A helical minibinder against a streptococcal lactoylglutathione lyase

The starting design was an 84-residue minibinder with three helices, and its modelled complex gave no reliable picture of where it sat on the target. That target was a Streptococcus protein from the family of lactoylglutathione lyase and related lyases, possibly a single domain of it.

Target sequence: MIQSIGQVMLYMDDTKAAMEFWTQKAGFVLLKTEEFPDATSYTIAPSEEADVQFVLHNKDWVAKMNPGMNLGIPSILMSSKDIHATQAQFIEKGIAANPVVEMAGMLTFNFPDNEGNYFAVRQID

Starting binder: SPRKEEIVEDFAETVSQMVEEASEYFEERGDEEKVEFFRSMGESQLESFEQIAKYGDISDERLLRIAKNYIDYFLLEAQLSMQQ

Backbone model:
Amino acid sequence: MIQSIGQVMLYMDDTKAAMEFWTQKAGFVLLKTEEFPDATSYTIAPSEEADVQFVLHNKDWVAKMNPGMNLGIPSILMSSKDIHATQAQFIEKGIAANPVVEMAGMLTFNFPDNEGNYFAVRQID
Amino acid sequence: SPRKEEIVEDFAETVSQMVEEASEYFEERGDEEKVEFFRSMGESQLESFEQIAKYGDISDERLLRIAKNYIDYFLLEAQLSMQQ
């Protein structure tokens, strides 16, 4: 039986810049740095206690090892207990976050990372 | 650089066209919230892209990939909104 989703791999052109975006602007913490001869990978999460982690891998490095692998960024919906404060903080940090909108009773907004990949956030209790 | 200026100009033209098309679609349907949403997204994308192009330590190739990501997302949001 699968117990949980543990990690989501994000394939980035620049993993250091991505790690800096998430930790310096989006409030994530750096959990692990992995050095390889031709690349550096980073594991990040909203907190050290988070159930799910992002692993940032260099796109070109992975493509060389696995030609034809799907390297697209998946659609990811994250959660915030205070979506208005989160959106305002993202704007203050220079993230091009879109306005909070309501759909079917759910508040949400989306924003691009440092490479223009969009992520979404929803309000939770 | 002249090449990055050309990339920014092409991106701005594309965003302007996408905003115009989305705005016309939702304006005809009386959906002012969607009109303002897509205008806001286009403005934010252009402002962000101009900053990246001007101050970013980024290659022309990587800058073009960011432009593509912005355009793809705008189109996806527009398509999803039009299905409702």

Plausible as they may seem, all the structures and binding effects here were computed rather than measured. Each mutant was made from the best design so far and compared with it.

The N69H mutant replaced an asparagine in binder helix 3, whose partners were unknown. What it produced was weaker predicted binding, and it was dropped. The histidine version had no dependable placement either, so contacts offered no explanation.

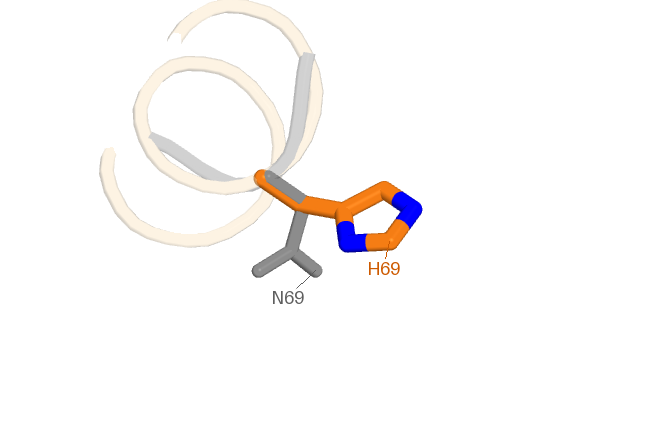
N69H with the designs superimposed and no target residue near enough to draw; close-ups show old side chains in gray, new ones in orange and target residues in blue. These views use one predicted model apiece and draw its polar contacts as dashes; the text counts only contacts that most of the models share.

M41L in helix 2 came together with Y70F in helix 3, again at positions without known partners. Edited this way, the binder was predicted to hold the target less strongly. Its position remained uncertain, and neither mutation could be singled out.

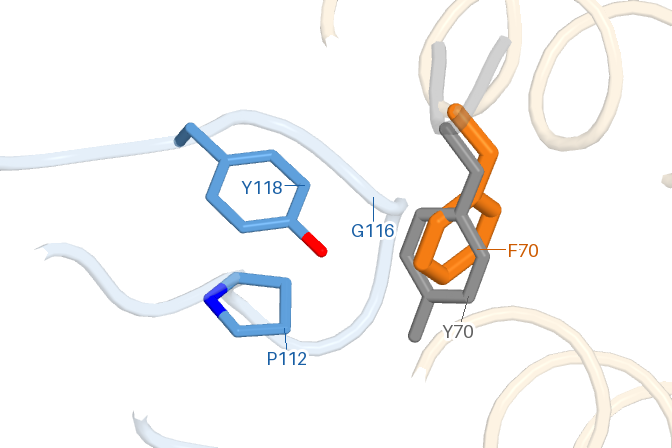
Y70F with target P112, G116 and Y118.

F37Y and Y73H changed aromatic residues in helices 2 and 3, neither with established contacts. Relative to the starting design, predicted binding improved greatly, and both mutations were carried forward. The binder now had a well-defined position. Its Y37 lay against target N98, P99 and V101, while its H73 hydrogen-bonded to target N110 and rested on target Y118. Tyrosine offers a broad ring with a polar tip, plausibly suiting that partly polar patch, and the compact histidine can both pack and hydrogen-bond. The credit belonged to the pair, since neither was tested alone.

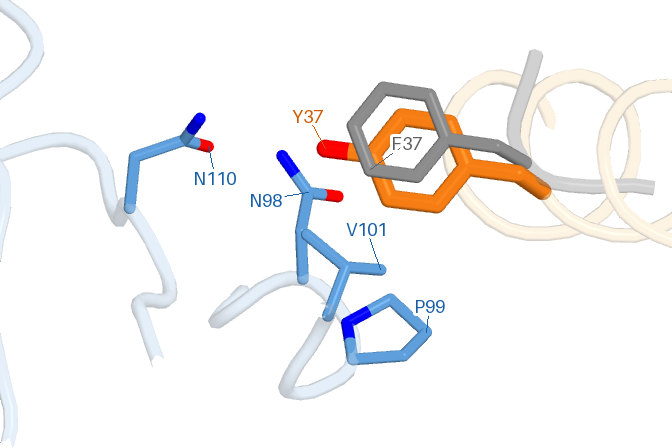
F37Y with target N98, P99, V101 and N110.

R65K and E77G both fell in helix 3. Binder R65 had formed a salt bridge with target D13, near the like-charged target K59, and binder E77 had hydrogen-bonded to target N110. With these mutations, the complex was expected to be less stable. Lysine kept both the salt bridge and the positive neighbour, whereas glycine made no lasting contact. The lost hydrogen bond and glycine's tendency to loosen helices were plausible causes, though the lysine may have contributed.

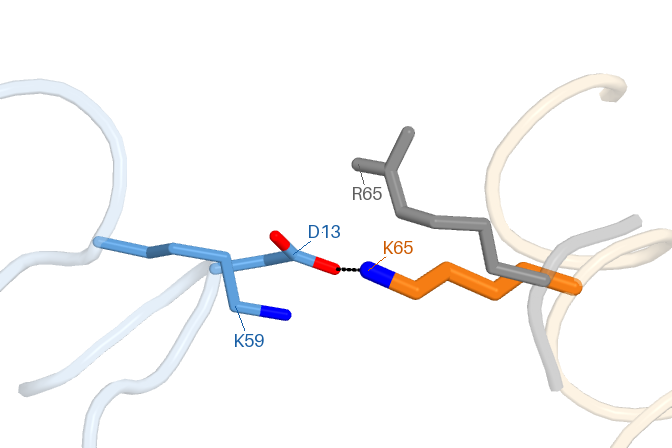
R65K with target D13 and K59.

N69L replaced the helix 3 asparagine that now lay against target G116 and hydrogen-bonded to target N117 and the backbone of target E115. Versus the best design so far, this mutant was predicted to be much the weaker binder. The binder sat differently, and L69 had no persistent partner. Leucine is close to asparagine in size but its side chain cannot hydrogen-bond, which suggested that the amide had helped to fix the binder's position.

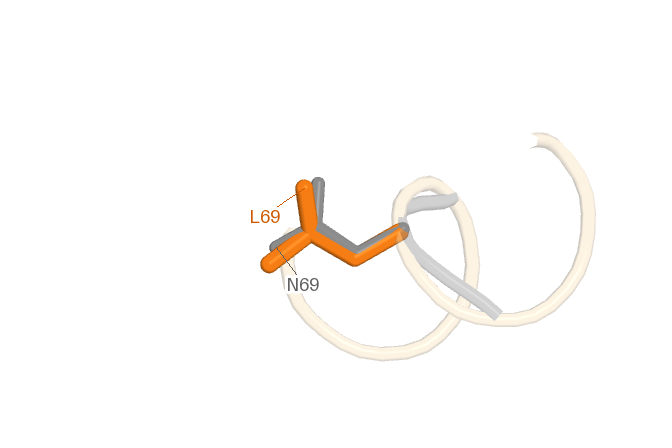
N69L with the designs superimposed and no target residue near enough to draw.

R62Q changed a helix 3 arginine that rested against target D13, hydrogen-bonded to its backbone and formed a salt bridge with target D60. What it produced was far weaker predicted binding, with no reliable docking position. Glutamine is shorter and neutral, so it probably lacked the reach and charge that suited this acidic patch.

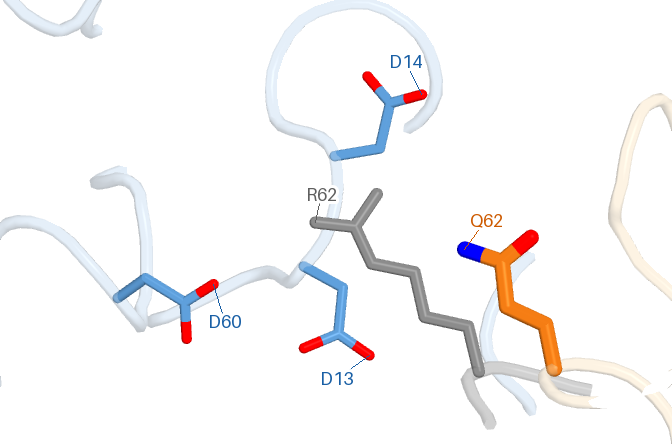
R62Q with target D13, D14 and D60.

R62E and E77R reversed two charges on helix 3, at the arginine beside target D13 and D60 and the glutamate bonded to target N110. So edited, the binder was expected to bind much less strongly, and its placement became uncertain. A glutamate facing aspartates would probably be repelled, although the effect of the new arginine could not be separated out.

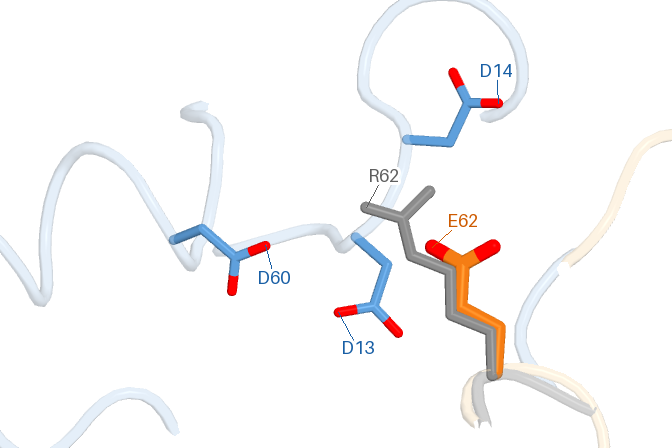
R62E with target D13, D14 and D60, the designs superimposed.

Y37V replaced the helix 2 ring that covered target N98, P99 and V101. Relative to the best design so far, predicted binding deteriorated sharply, and no clear arrangement of the complex remained. Valine is hydrophobic but short and branched near the backbone, so it probably could not span the same surface.

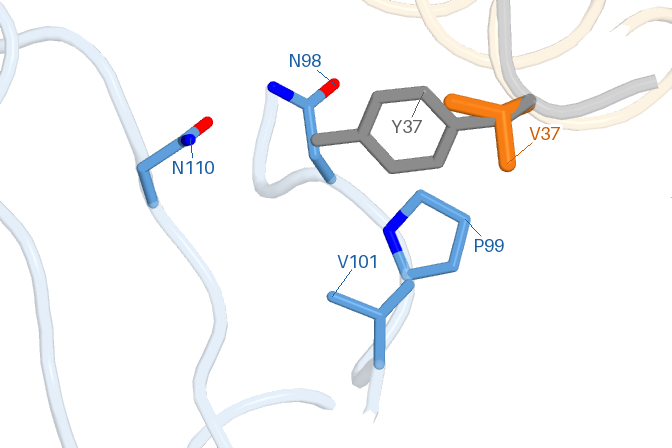
Y37V with target N98, P99, V101 and N110.

Y37K and Y70F altered that same tyrosine and one in helix 3, which lay against target P112, G116 and Y118. Given both mutations, the modelled complex was far less stable and had no settled geometry. Lysine offered length without a flat ring, and phenylalanine kept a ring without the hydroxyl. Losing the ring at binder position 37 fitted the valine result, but the hydroxyl at 70 may also have mattered.

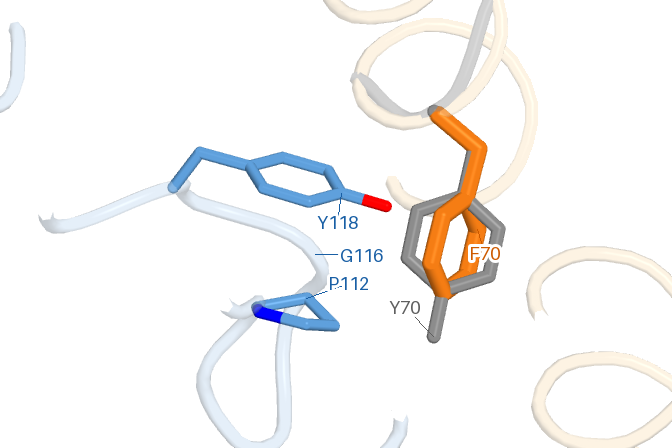
Y70F with target P112, G116 and Y118, the designs superimposed.

I52S changed a helix 2 isoleucine that only grazed target N114, and E77Q neutralised the binder glutamate bonded to target N110. Versus the best design so far, this mutant was predicted to be by far the weaker binder, and it could not be placed reliably. The old contacts hardly explained so large a loss. Serine may have removed hydrophobic support within the binder, but the two effects were not separated.

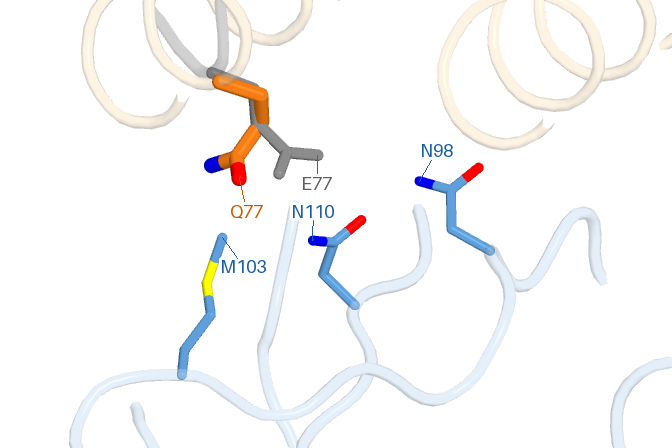
E77Q with target N98, M103 and N110.

I66R replaced a helix 3 isoleucine that pressed against target E115. What it produced was much weaker computed binding. The binder adopted another position, in which R66 made no lasting target contact. Arginine might seem a natural partner for glutamate, but the spot probably suited a compact nonpolar group resting on the target residue's carbon atoms.

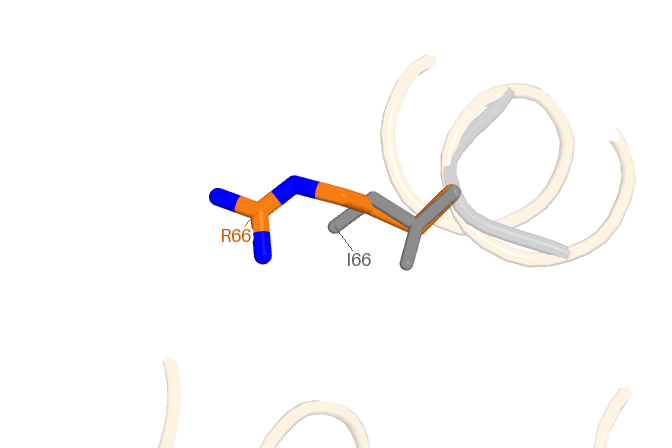
I66R with the designs superimposed and no target residue near enough to draw.

Q45Y changed a helix 2 glutamine that hydrogen-bonded to target Y118. With this mutation, the binder was predicted to attach far less strongly, and it lost its defined position. A rigid ring probably could not reproduce the flexible amide's bond, and may have crowded a target residue already contacted by binder Y70 and H73.

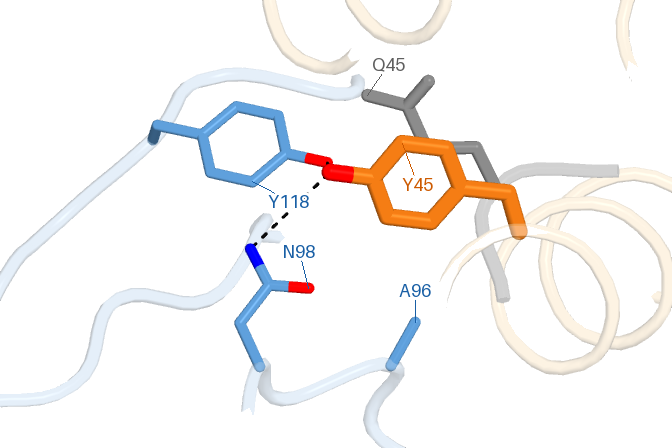
Q45Y with target A96, N98 and Y118.

S44Q lengthened a helix 2 residue that only brushed target A96. Relative to the best design so far, predicted binding improved, and the mutation was kept. Q44 now rested against target A96, and binder S40, a turn away, gained contact with target P99. The longer side chain probably filled a gap and helped helix 2 settle along this target loop.

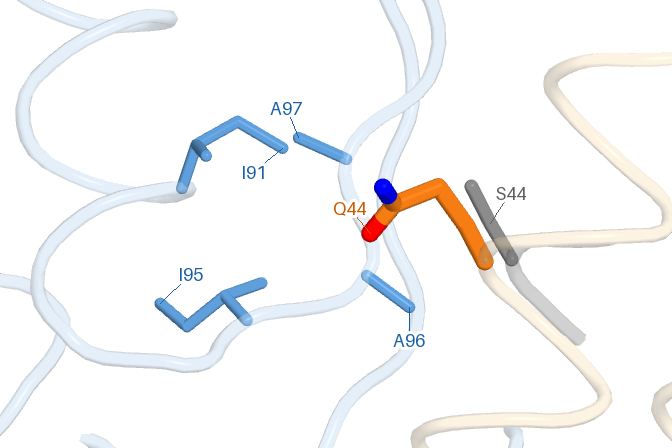
S44Q with target I91, I95, A96 and A97.

Y70I replaced the helix 3 ring lying on target P112, G116 and Y118. Once the binder acquired it, the complex was expected to be much less stable. Isoleucine only skimmed target G116 and Y118, and binder S40 lost its contact with target P99. Hydrogen bonds appeared from binder Q44 to the backbone of target A97 and from binder N69 to target N117, but did not compensate. A branched side chain probably covered this strand surface less well than a flat ring.

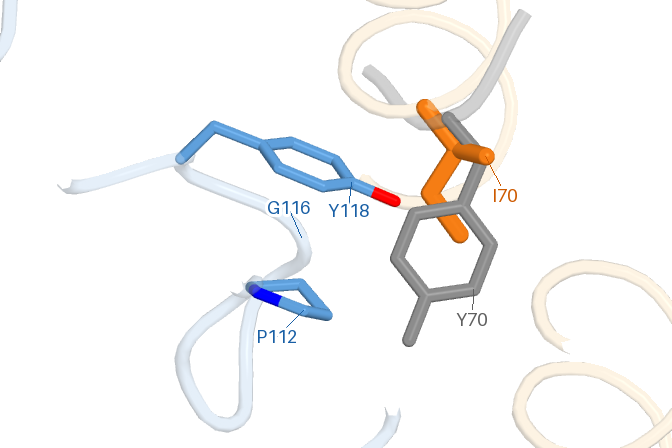
Y70I with target P112, G116 and Y118.

Q44T and R62N shortened the binder glutamine on target A96 and the binder arginine beside target D13 and D60. Versus the best design so far, the mutant was predicted to be a much weaker binder, with no trustworthy placement. This agreed with the earlier losses on replacing R62, although threonine may also have reopened the gap at target A96.

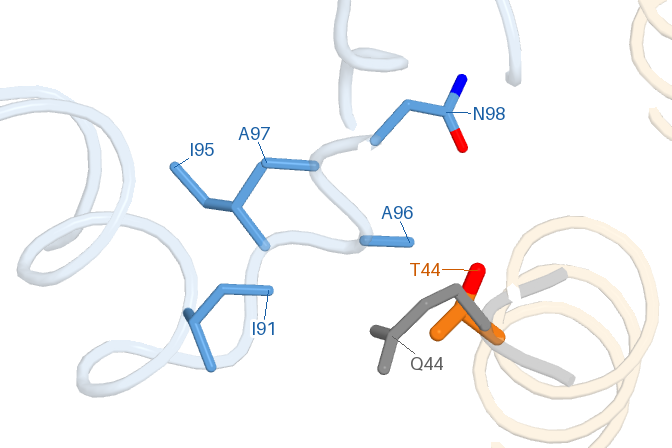
Q44T with target I91, I95, A96, A97 and N98.

Q79E added a negative charge to helix 3, at a residue with no persistent target contact. What it produced was tighter predicted binding, and it was carried forward. E79 had no regular target partner either, so contacts did not explain the gain. An effect on the binder's own helix or overall charge was possible.

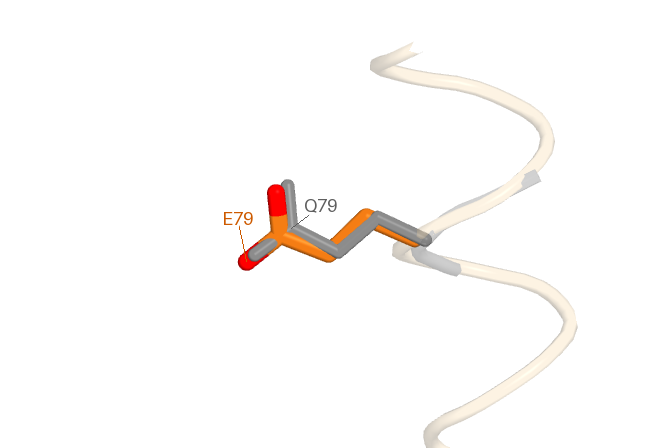
Q79E, with no target residue near enough to draw.

Q44S and E77Q changed the binder residues resting on target A96 and hydrogen-bonding to target N110, respectively. Edited this way, the binder was predicted to bind less strongly. S44 again only brushed target A96, while Q77 lightly touched target M103 and N110 without the hydrogen bond. The serine undid an earlier gain and so probably accounted for at least part of the loss.

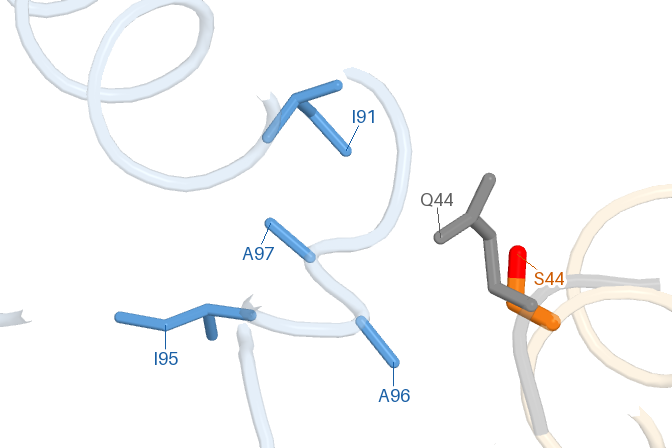
Q44S with target I91, I95, A96 and A97.

The best design overall carried F37Y, S44Q, Y73H and Q79E. It had a well-defined modelled interface and was predicted to bind far better than the start.

Final binder: SPRKEEIVEDFAETVSQMVEEASEYFEERGDEEKVEYFRSMGEQQLESFEQIAKYGDISDERLLRIAKNYIDHFLLEAELSMQQ

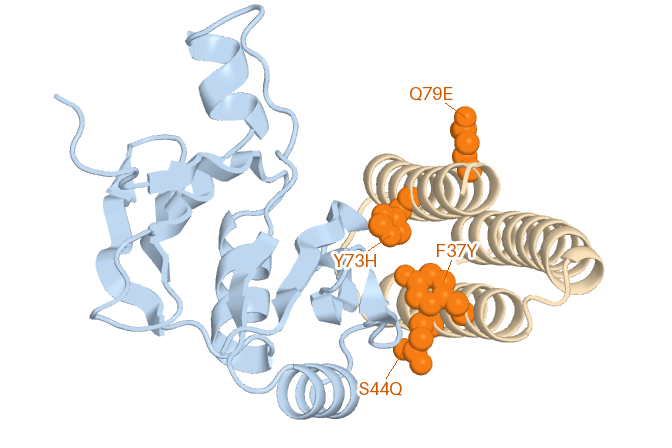
The whole final complex, with the target in pale blue, the binder in pale orange and side chains that differ from the start as orange spheres.

The predictions favored a binder that laid two helices across the target's loops and strands. On helix 2, they favored an aromatic Y37 over target N98, P99 and V101, a glutamine at 44 long enough to reach target A96, and the Q45 amide bonded to target Y118. Binder S40 and M41 added packing on target P99 and N98.

On helix 3, they favored long, positive side chains at 62 and 65 near target D13, although the salt bridge from R62 to target D60 was not among the final contacts. They also favored a compact nonpolar I66 on target E115, the N69 amide bonded to that residue's backbone, and the Y70 ring over target P112, G116 and Y118. Binder H73 and E77 supplied hydrogen bonds to target N110, though neither was changed in isolation, and E79 helped without a steady target contact.

The changes to avoid, on these predictions, were trading the rings at binder positions 37 and 70 for branched side chains, removing the charge at 62, putting arginine at 66, and replacing the amides at 45 and 69 with bulky or nonpolar groups. This target appeared to reward flat rings and well-placed polar groups more than hydrophobicity alone.